The target is a cystatin-like protein from Drosophila melanogaster. Its site comprises a largely hydrophobic N-terminal helix, the acidic loop that follows it, and neighbouring parts of the folded domain. The binder is a 64-residue minibinder that meets this surface with two helices. All structures and binding outcomes here are computed, and none has been checked by experiment.

Target sequence: MNVVKSLCILGLVLVSLIATQAADEQVVGGVSQLEGNSRKEALELLDATLAQLATGDGPSYKAINVTSVTGQVVAGSLNTYEVELDNGSDKKQCTVKIWTQPWLKENGTNIKIKCSGDDGELDRTW

Starting binder, the first incumbent: SEEEEEGLIKYIITIMIKAIITMIKNQKNRGSKKAKEYKRELIKLAKLLIEGMAELLRVEAELQ

In silico complex, binder last:
Amino acid sequence: MNVVKSLCILGLVLVSLIATQAADEQVVGGVSQLEGNSRKEALELLDATLAQLATGDGPSYKAINVTSVTGQVVAGSLNTYEVELDNGSDKKQCTVKIWTQPWLKENGTNIKIKCSGDDGELDRTW
Amino acid sequence: SEEEEEGLIKYIITIMIKAIITMIKNQKNRGSKKAKEYKRELIKLAKLLIEGMAELLRVEAELQ
Repeated sequence: MNVVKSLCILGLVLVSLIATQAADEQVVGGVSQLEGNSRKEALELLDATLAQLATGDGPSYKAINVTSVTGQVVAGSLNTYEVELDNGSDKKQCTVKIWTQPWLKENGTNIKIKCSGDDGELDRTW
Repeated sequence: SEEEEEGLIKYIITIMIKAIITMIKNQKNRGSKKAKEYKRELIKLAKLLIEGMAELLRVEAELQ
């Protein structure tokens, strides 16, 4: 039995134990509003990801008003932000999606930004 | 790739450790508001574990 099979068996056992401990907690949908510490971590990720975007050939954006932060589990995590972005000249209402796959050494962060009035969507991976 | 597979194995082990620690905290805080927060975190960790294992199996199949 190889390492991957052993790990997956242990993982399924652990999932079963979690289910017994959290059986009385109702699970609703895959997308949830992030609150408390989870919201704080997501906002830190937004700021860090926008800073990284600015170091390449991407725009220099600063988040100044985040009205909504949601998260969902996919292959990794997908956070969606409703946020006002400032590019130094103008402020725009935008939807920012940040998808992270922490196990990847390269291309583990994708950002998509769609702002009101724009024809297209900015899409960058690193 | 082999790097991606190794990264996923490490990621999954990290999730398992966090889940074990969170289960211990849940048991110590039974009946409190903190226990409710730990149960929600456990559900998130279970979803991450399931999705991580699915991705690991996909990557392993590509290497075969």

The first variant, p.Leu8Gln, replaces a leucine in binder helix 1 that rests against target Trp103. The mutation is predicted to weaken binding greatly and is dropped. The model cannot place the variant reliably, which suggests that a polar amide is a poor substitute for hydrocarbon beside the indole ring.

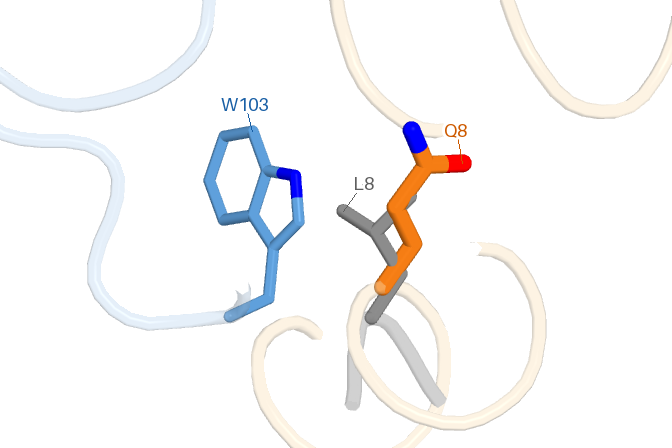
Position 8 in p.Leu8Gln, with the old side chain in gray, the new one in orange and target Trp103 in blue. Only one of the repeated predictions is pictured each time, with dashes for its possible hydrogen bonds; the discussion ignores those that don't recur across predictions.

In helix 2, p.Lys39Val changes a lysine that lies against target Ala22 and Glu25 and forms a salt bridge with Asp24. By the model, this variant is far less likely to bind, so lysine stays. No dependable complex emerges, probably because valine has neither the charge nor the reach to engage the acidic loop.

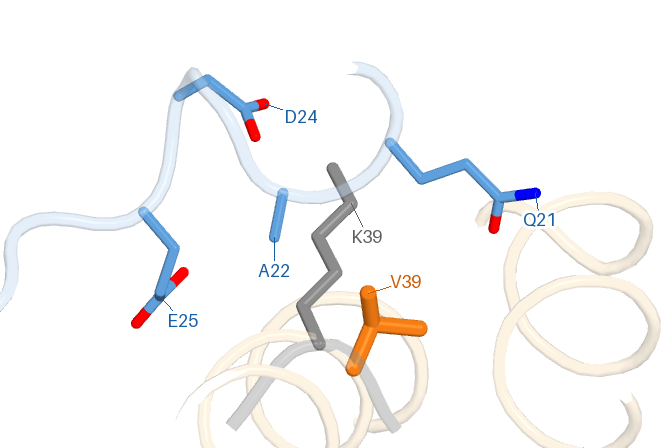
The p.Lys39Val variant laid onto the earlier pose, with target Gln21, Ala22, Asp24 and Glu25.

Further along helix 2, p.Lys47Val replaces a lysine that touches target Val73 and hydrogen-bonds to the backbone of Gly29. Predicted binding is essentially unchanged, and the incumbent stands. Valine keeps the Val73 contact without the hydrogen bond, implying that the bond contributes little.

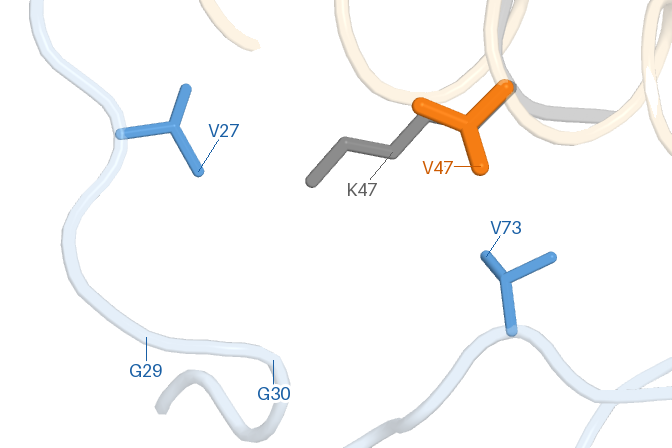
The p.Lys47Val site beside target Val27, Gly29, Gly30 and Val73.

The mutation p.Glu51Asp shortens an acidic helix 2 side chain that leans on target Val73. It is predicted to strengthen binding, and the variant becomes the incumbent. Asp51 touches target Val73 and Ala75 and hydrogen-bonds to the backbone of Ala75 and Gly76, while binder Glu55 also reaches Ala75. The shorter side chain seems to hold its carboxylate at a suitable distance from the loop's backbone amides.

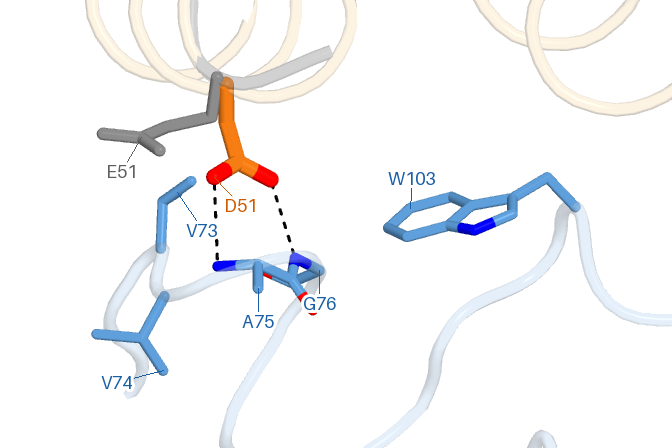
The p.Glu51Asp site with target Val73, Val74, Ala75, Gly76 and Trp103.

The double mutation p.Lys39Arg/p.Met53Thr alters the lysine paired with target Asp24 and a helix 2 methionine nestled among target Cys8, Gly11 and Leu12. Binding is predicted to weaken sharply, and neither change is kept. The model finds no convincing arrangement for the complex. Threonine may be too short and polar for the hydrophobic helix, or arginine may fit poorly despite its conserved charge; the effects cannot be separated.

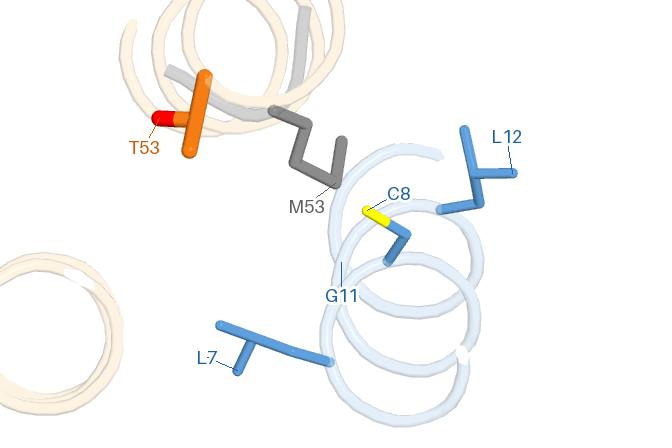
The p.Met53Thr mutation laid onto the earlier pose, with target Leu7, Cys8, Gly11 and Leu12.

In p.Gly7Pro/p.Ile50Leu, the helix 1 glycine only grazes target Trp103, and the helix 2 isoleucine contacts target Val15. The model rates this variant less likely to bind, and it is set aside. Pro7 meets Trp103 and Leu50 retains Val15, but binder Glu3 loses a salt bridge to target Lys105, and binder Glu4 leaves target Leu104. Proline may distort the start of helix 1, although leucine could share responsibility.

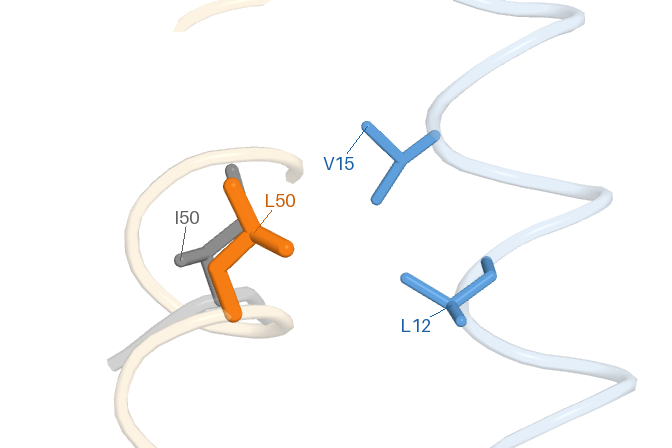
The p.Ile50Leu site next to target Leu12 and Val15.

With p.Lys44Arg, the change falls on a helix 2 lysine in marginal contact with target Ser38. Stronger binding is predicted, making this the new incumbent. Arg44 lies against target Leu34, perhaps helped by its broad, flat guanidinium group. Elsewhere, binder Lys18 gains a salt bridge to target Glu41, and binder Glu41 gains a hydrogen bond to target Asn37, although binder Glu55 parts from Ala75.

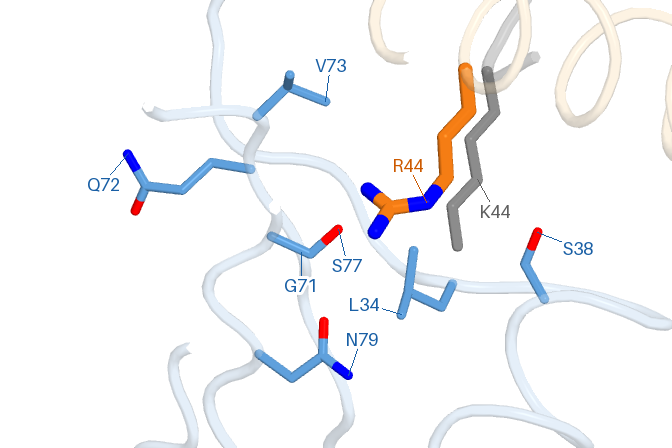
The p.Lys44Arg site among target residues including Leu34, Ser38 and Val73.

Next, p.Arg44Glu reverses the charge of the residue resting on target Leu34. The mutation is predicted to weaken binding and is rejected. Glu44 merely brushes target Ser32 and Val73, so the cost may lie in the lost Leu34 contact, the negative charge, or both.

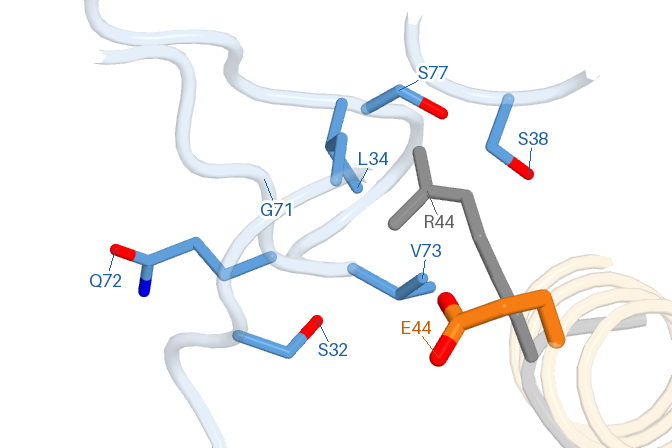
The p.Arg44Glu site with target residues including Ser32, Leu34 and Val73.

The variant p.Arg44Gln puts a neutral amide in place of the same arginine beside target Leu34. It is less likely to bind, by the model, and Arg44 remains. Glutamine makes only a glancing contact with target Ser32. Since lysine, glutamate and glutamine all fail to settle on Leu34, arginine's reach and shape probably matter beyond its charge.

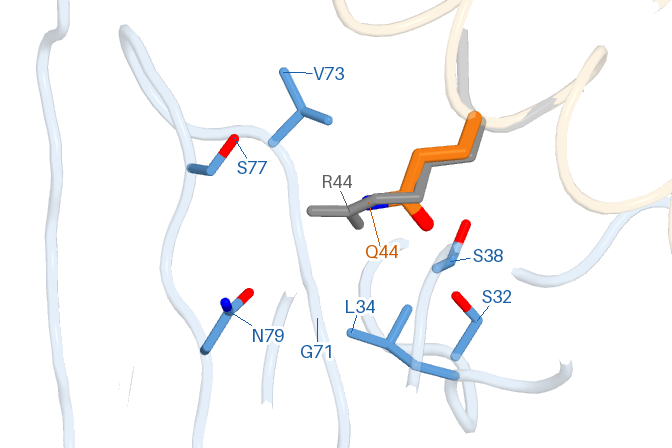
The p.Arg44Gln site with target residues including Ser32, Leu34 and Ser38.

The mutation p.Glu55Asp shortens an acidic helix 2 side chain that leans on target Trp103. A large loss of binding is predicted, so glutamate is retained. Asp55 scarcely reaches the ring, binder Arg44 leaves target Leu34, and binder Asp51 loses its hydrogen bond to target Ala75. Glutamate's extra methylene plausibly supports the tryptophan and helps seat helix 2, so the substitution that suits position 51 does not transfer here.

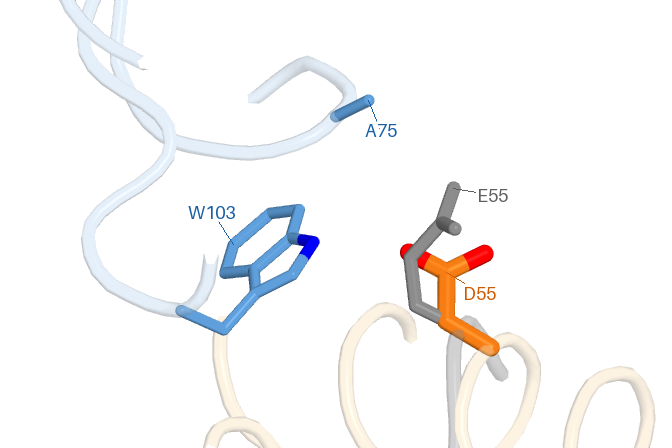
The p.Glu55Asp site beside target Ala75 and Trp103.

The pair p.Met16Ile/p.Met53Gln changes a methionine in each binder helix: Met16 contacts target Leu7, Leu10 and Leu14, and Met53 contacts target Cys8, Gly11 and Leu12. The model finds this variant much less likely to bind, and it is discarded. Its placement is uncertain. Flexible, nonpolar methionines may mould to the target helix better than branched isoleucine or polar glutamine, but neither mutation is tested alone.

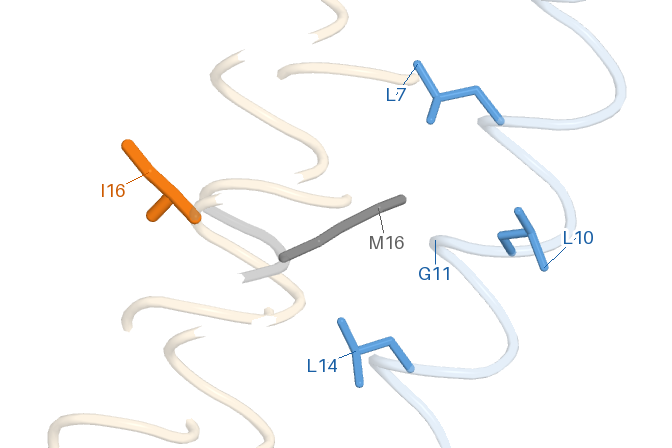
The p.Met16Ile mutation laid onto the earlier pose, with target Leu7, Leu10, Gly11 and Leu14.

In helix 1, p.Ile12Asp replaces an isoleucine that sits against target Leu7. Predicted binding weakens severely, and the incumbent is unchanged. No trustworthy binding geometry is found. A likely reason is the cost of stripping water from a carboxylate to set it against leucine.

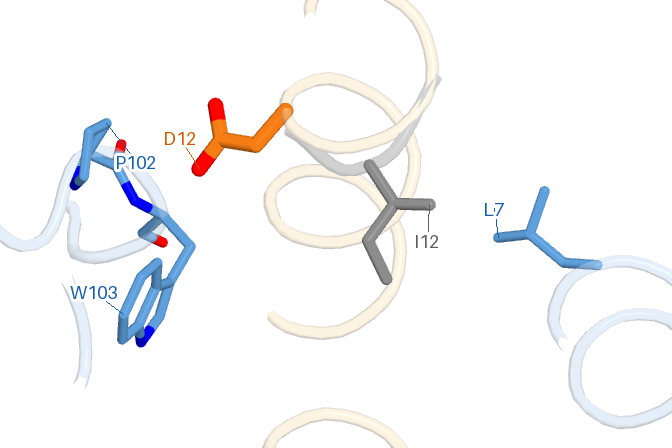
The p.Ile12Asp variant laid onto the earlier pose, with target Leu7, Pro102 and Trp103.

The variant p.Glu3Trp/p.Ile12Ser changes that same partner of target Leu7, together with a helix 1 glutamate that now only skims target Lys105. It is predicted to weaken binding greatly and is not carried forward. Trp3 rests on Lys105, but Ser12 has no lasting contact, and binder Ala19 and Met23 both lose target Leu14. The result fits a need for hydrophobic bulk at position 12, though the tryptophan's share is unknown.

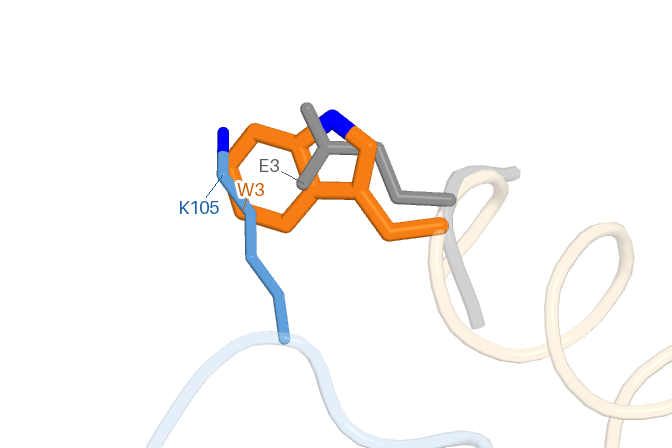
The p.Glu3Trp site beside target Lys105.

In p.Ile15Leu/p.Glu60Tyr, the helix 1 isoleucine has no consistent target partner, while the helix 2 glutamate touches target Val4 and hydrogen-bonds to Asn2. By the model, the variant is more likely to bind, and both mutations enter the incumbent. Tyr60 keeps these interactions and also lies against Asn2, whereas Leu15 stays off the interface. Binder Glu5 and Ala46 gain contact with target Val4 and Val15, respectively, and binder Leu49 loses target Gly11. The aromatic ring may cover the target's N-terminus better, but an indirect contribution from Leu15 cannot be excluded.

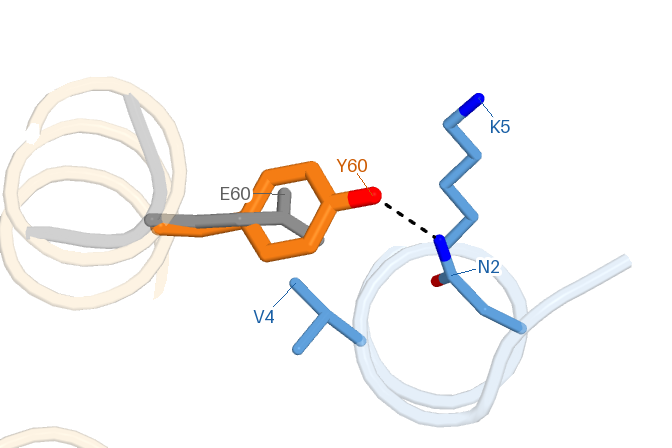
The p.Glu60Tyr site with target Asn2, Val4 and Lys5.

The combination p.Lys18Asn/p.Leu49Phe replaces the helix 1 lysine paired with target Glu41 and a helix 2 leucine touching target Val15. Weaker binding is predicted, and the incumbent holds. Phe49 contacts target Gly11 and Val15, Asn18 has no stable partner, and contacts along the target helix shift, with binder Met16 losing Leu7. The missing salt bridge, crowding by the ring, or both may be responsible.

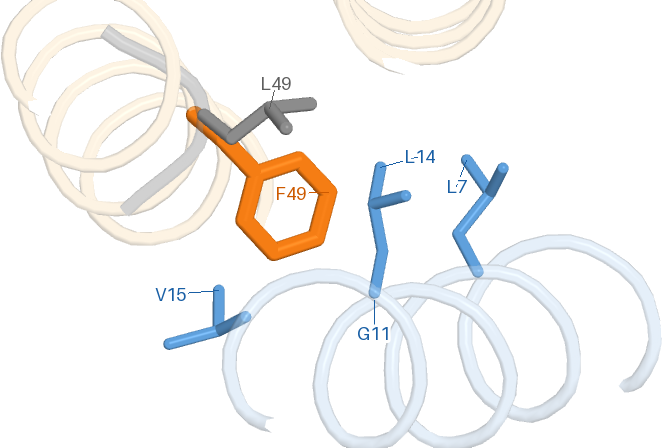
The p.Leu49Phe site with target Leu7, Gly11, Leu14 and Val15.

The mutation p.Lys47Tyr revisits the helix 2 lysine adjoining target Val73. It leaves predicted binding about the same and is not adopted. Tyrosine contacts Val73 just as lysine and valine do, suggesting that some nonpolar surface is all this position needs.

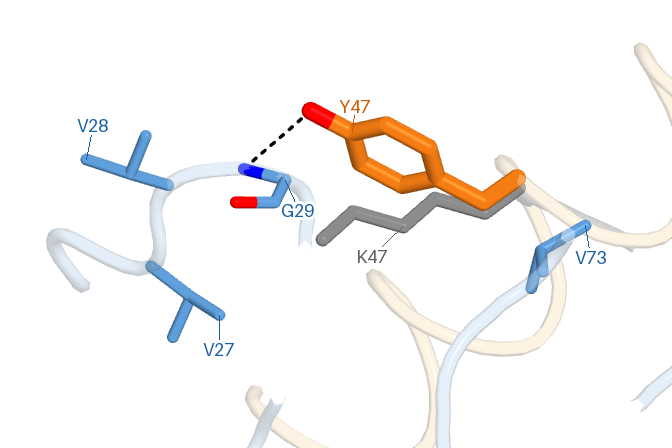
The p.Lys47Tyr site with target Val27, Val28, Gly29 and Val73.

The best design overall is p.Ile15Leu/p.Lys44Arg/p.Glu51Asp/p.Glu60Tyr. By the model, it is far more likely to bind than the starting binder, and its interface is predicted with confidence.

Final sequence: SEEEEEGLIKYIITLMIKAIITMIKNQKNRGSKKAKEYKRELIRLAKLLIDGMAELLRVYAELQ

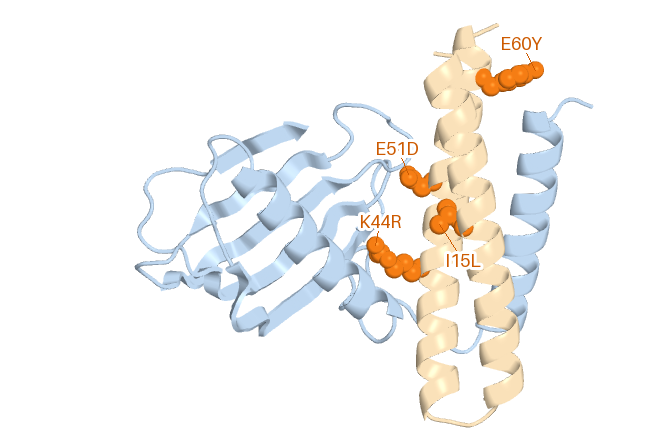
The whole final complex, with the target in pale blue, the binder in pale orange and side chains that differ from the start as orange spheres.

The predictions favor a binder that lines the target's N-terminal helix with nonpolar side chains. Binder Ile9, Ile12, Met16, Ala19 and Met23 do this from helix 1, and Leu42, Ala46, Leu49, Ile50, Met53, Leu56 and Leu57 from helix 2. Binder Tyr60 covers the tip of the target helix, although its benefit is seen only together with Leu15. Target Trp103 is best served by a hydrophobic residue at binder position 8 and the full length of Glu55, with Tyr11 alongside.

Around this core, the favored polar residues are matched to their partners in reach as well as chemistry: binder Lys39 at target Asp24, a short Asp51 at the backbone of target Ala75 and Gly76, a long Arg44 over target Leu34, and possibly Lys18 at target Glu41. Binder position 47 accepts lysine, valine or tyrosine. The predictions argue against polar residues at 8 and 12, valine at 39, and shorter side chains at 44 and 55. Less certainly, because the evidence comes from paired mutations, they also disfavor proline at 7, phenylalanine at 49 and replacement of Met16 or Met53.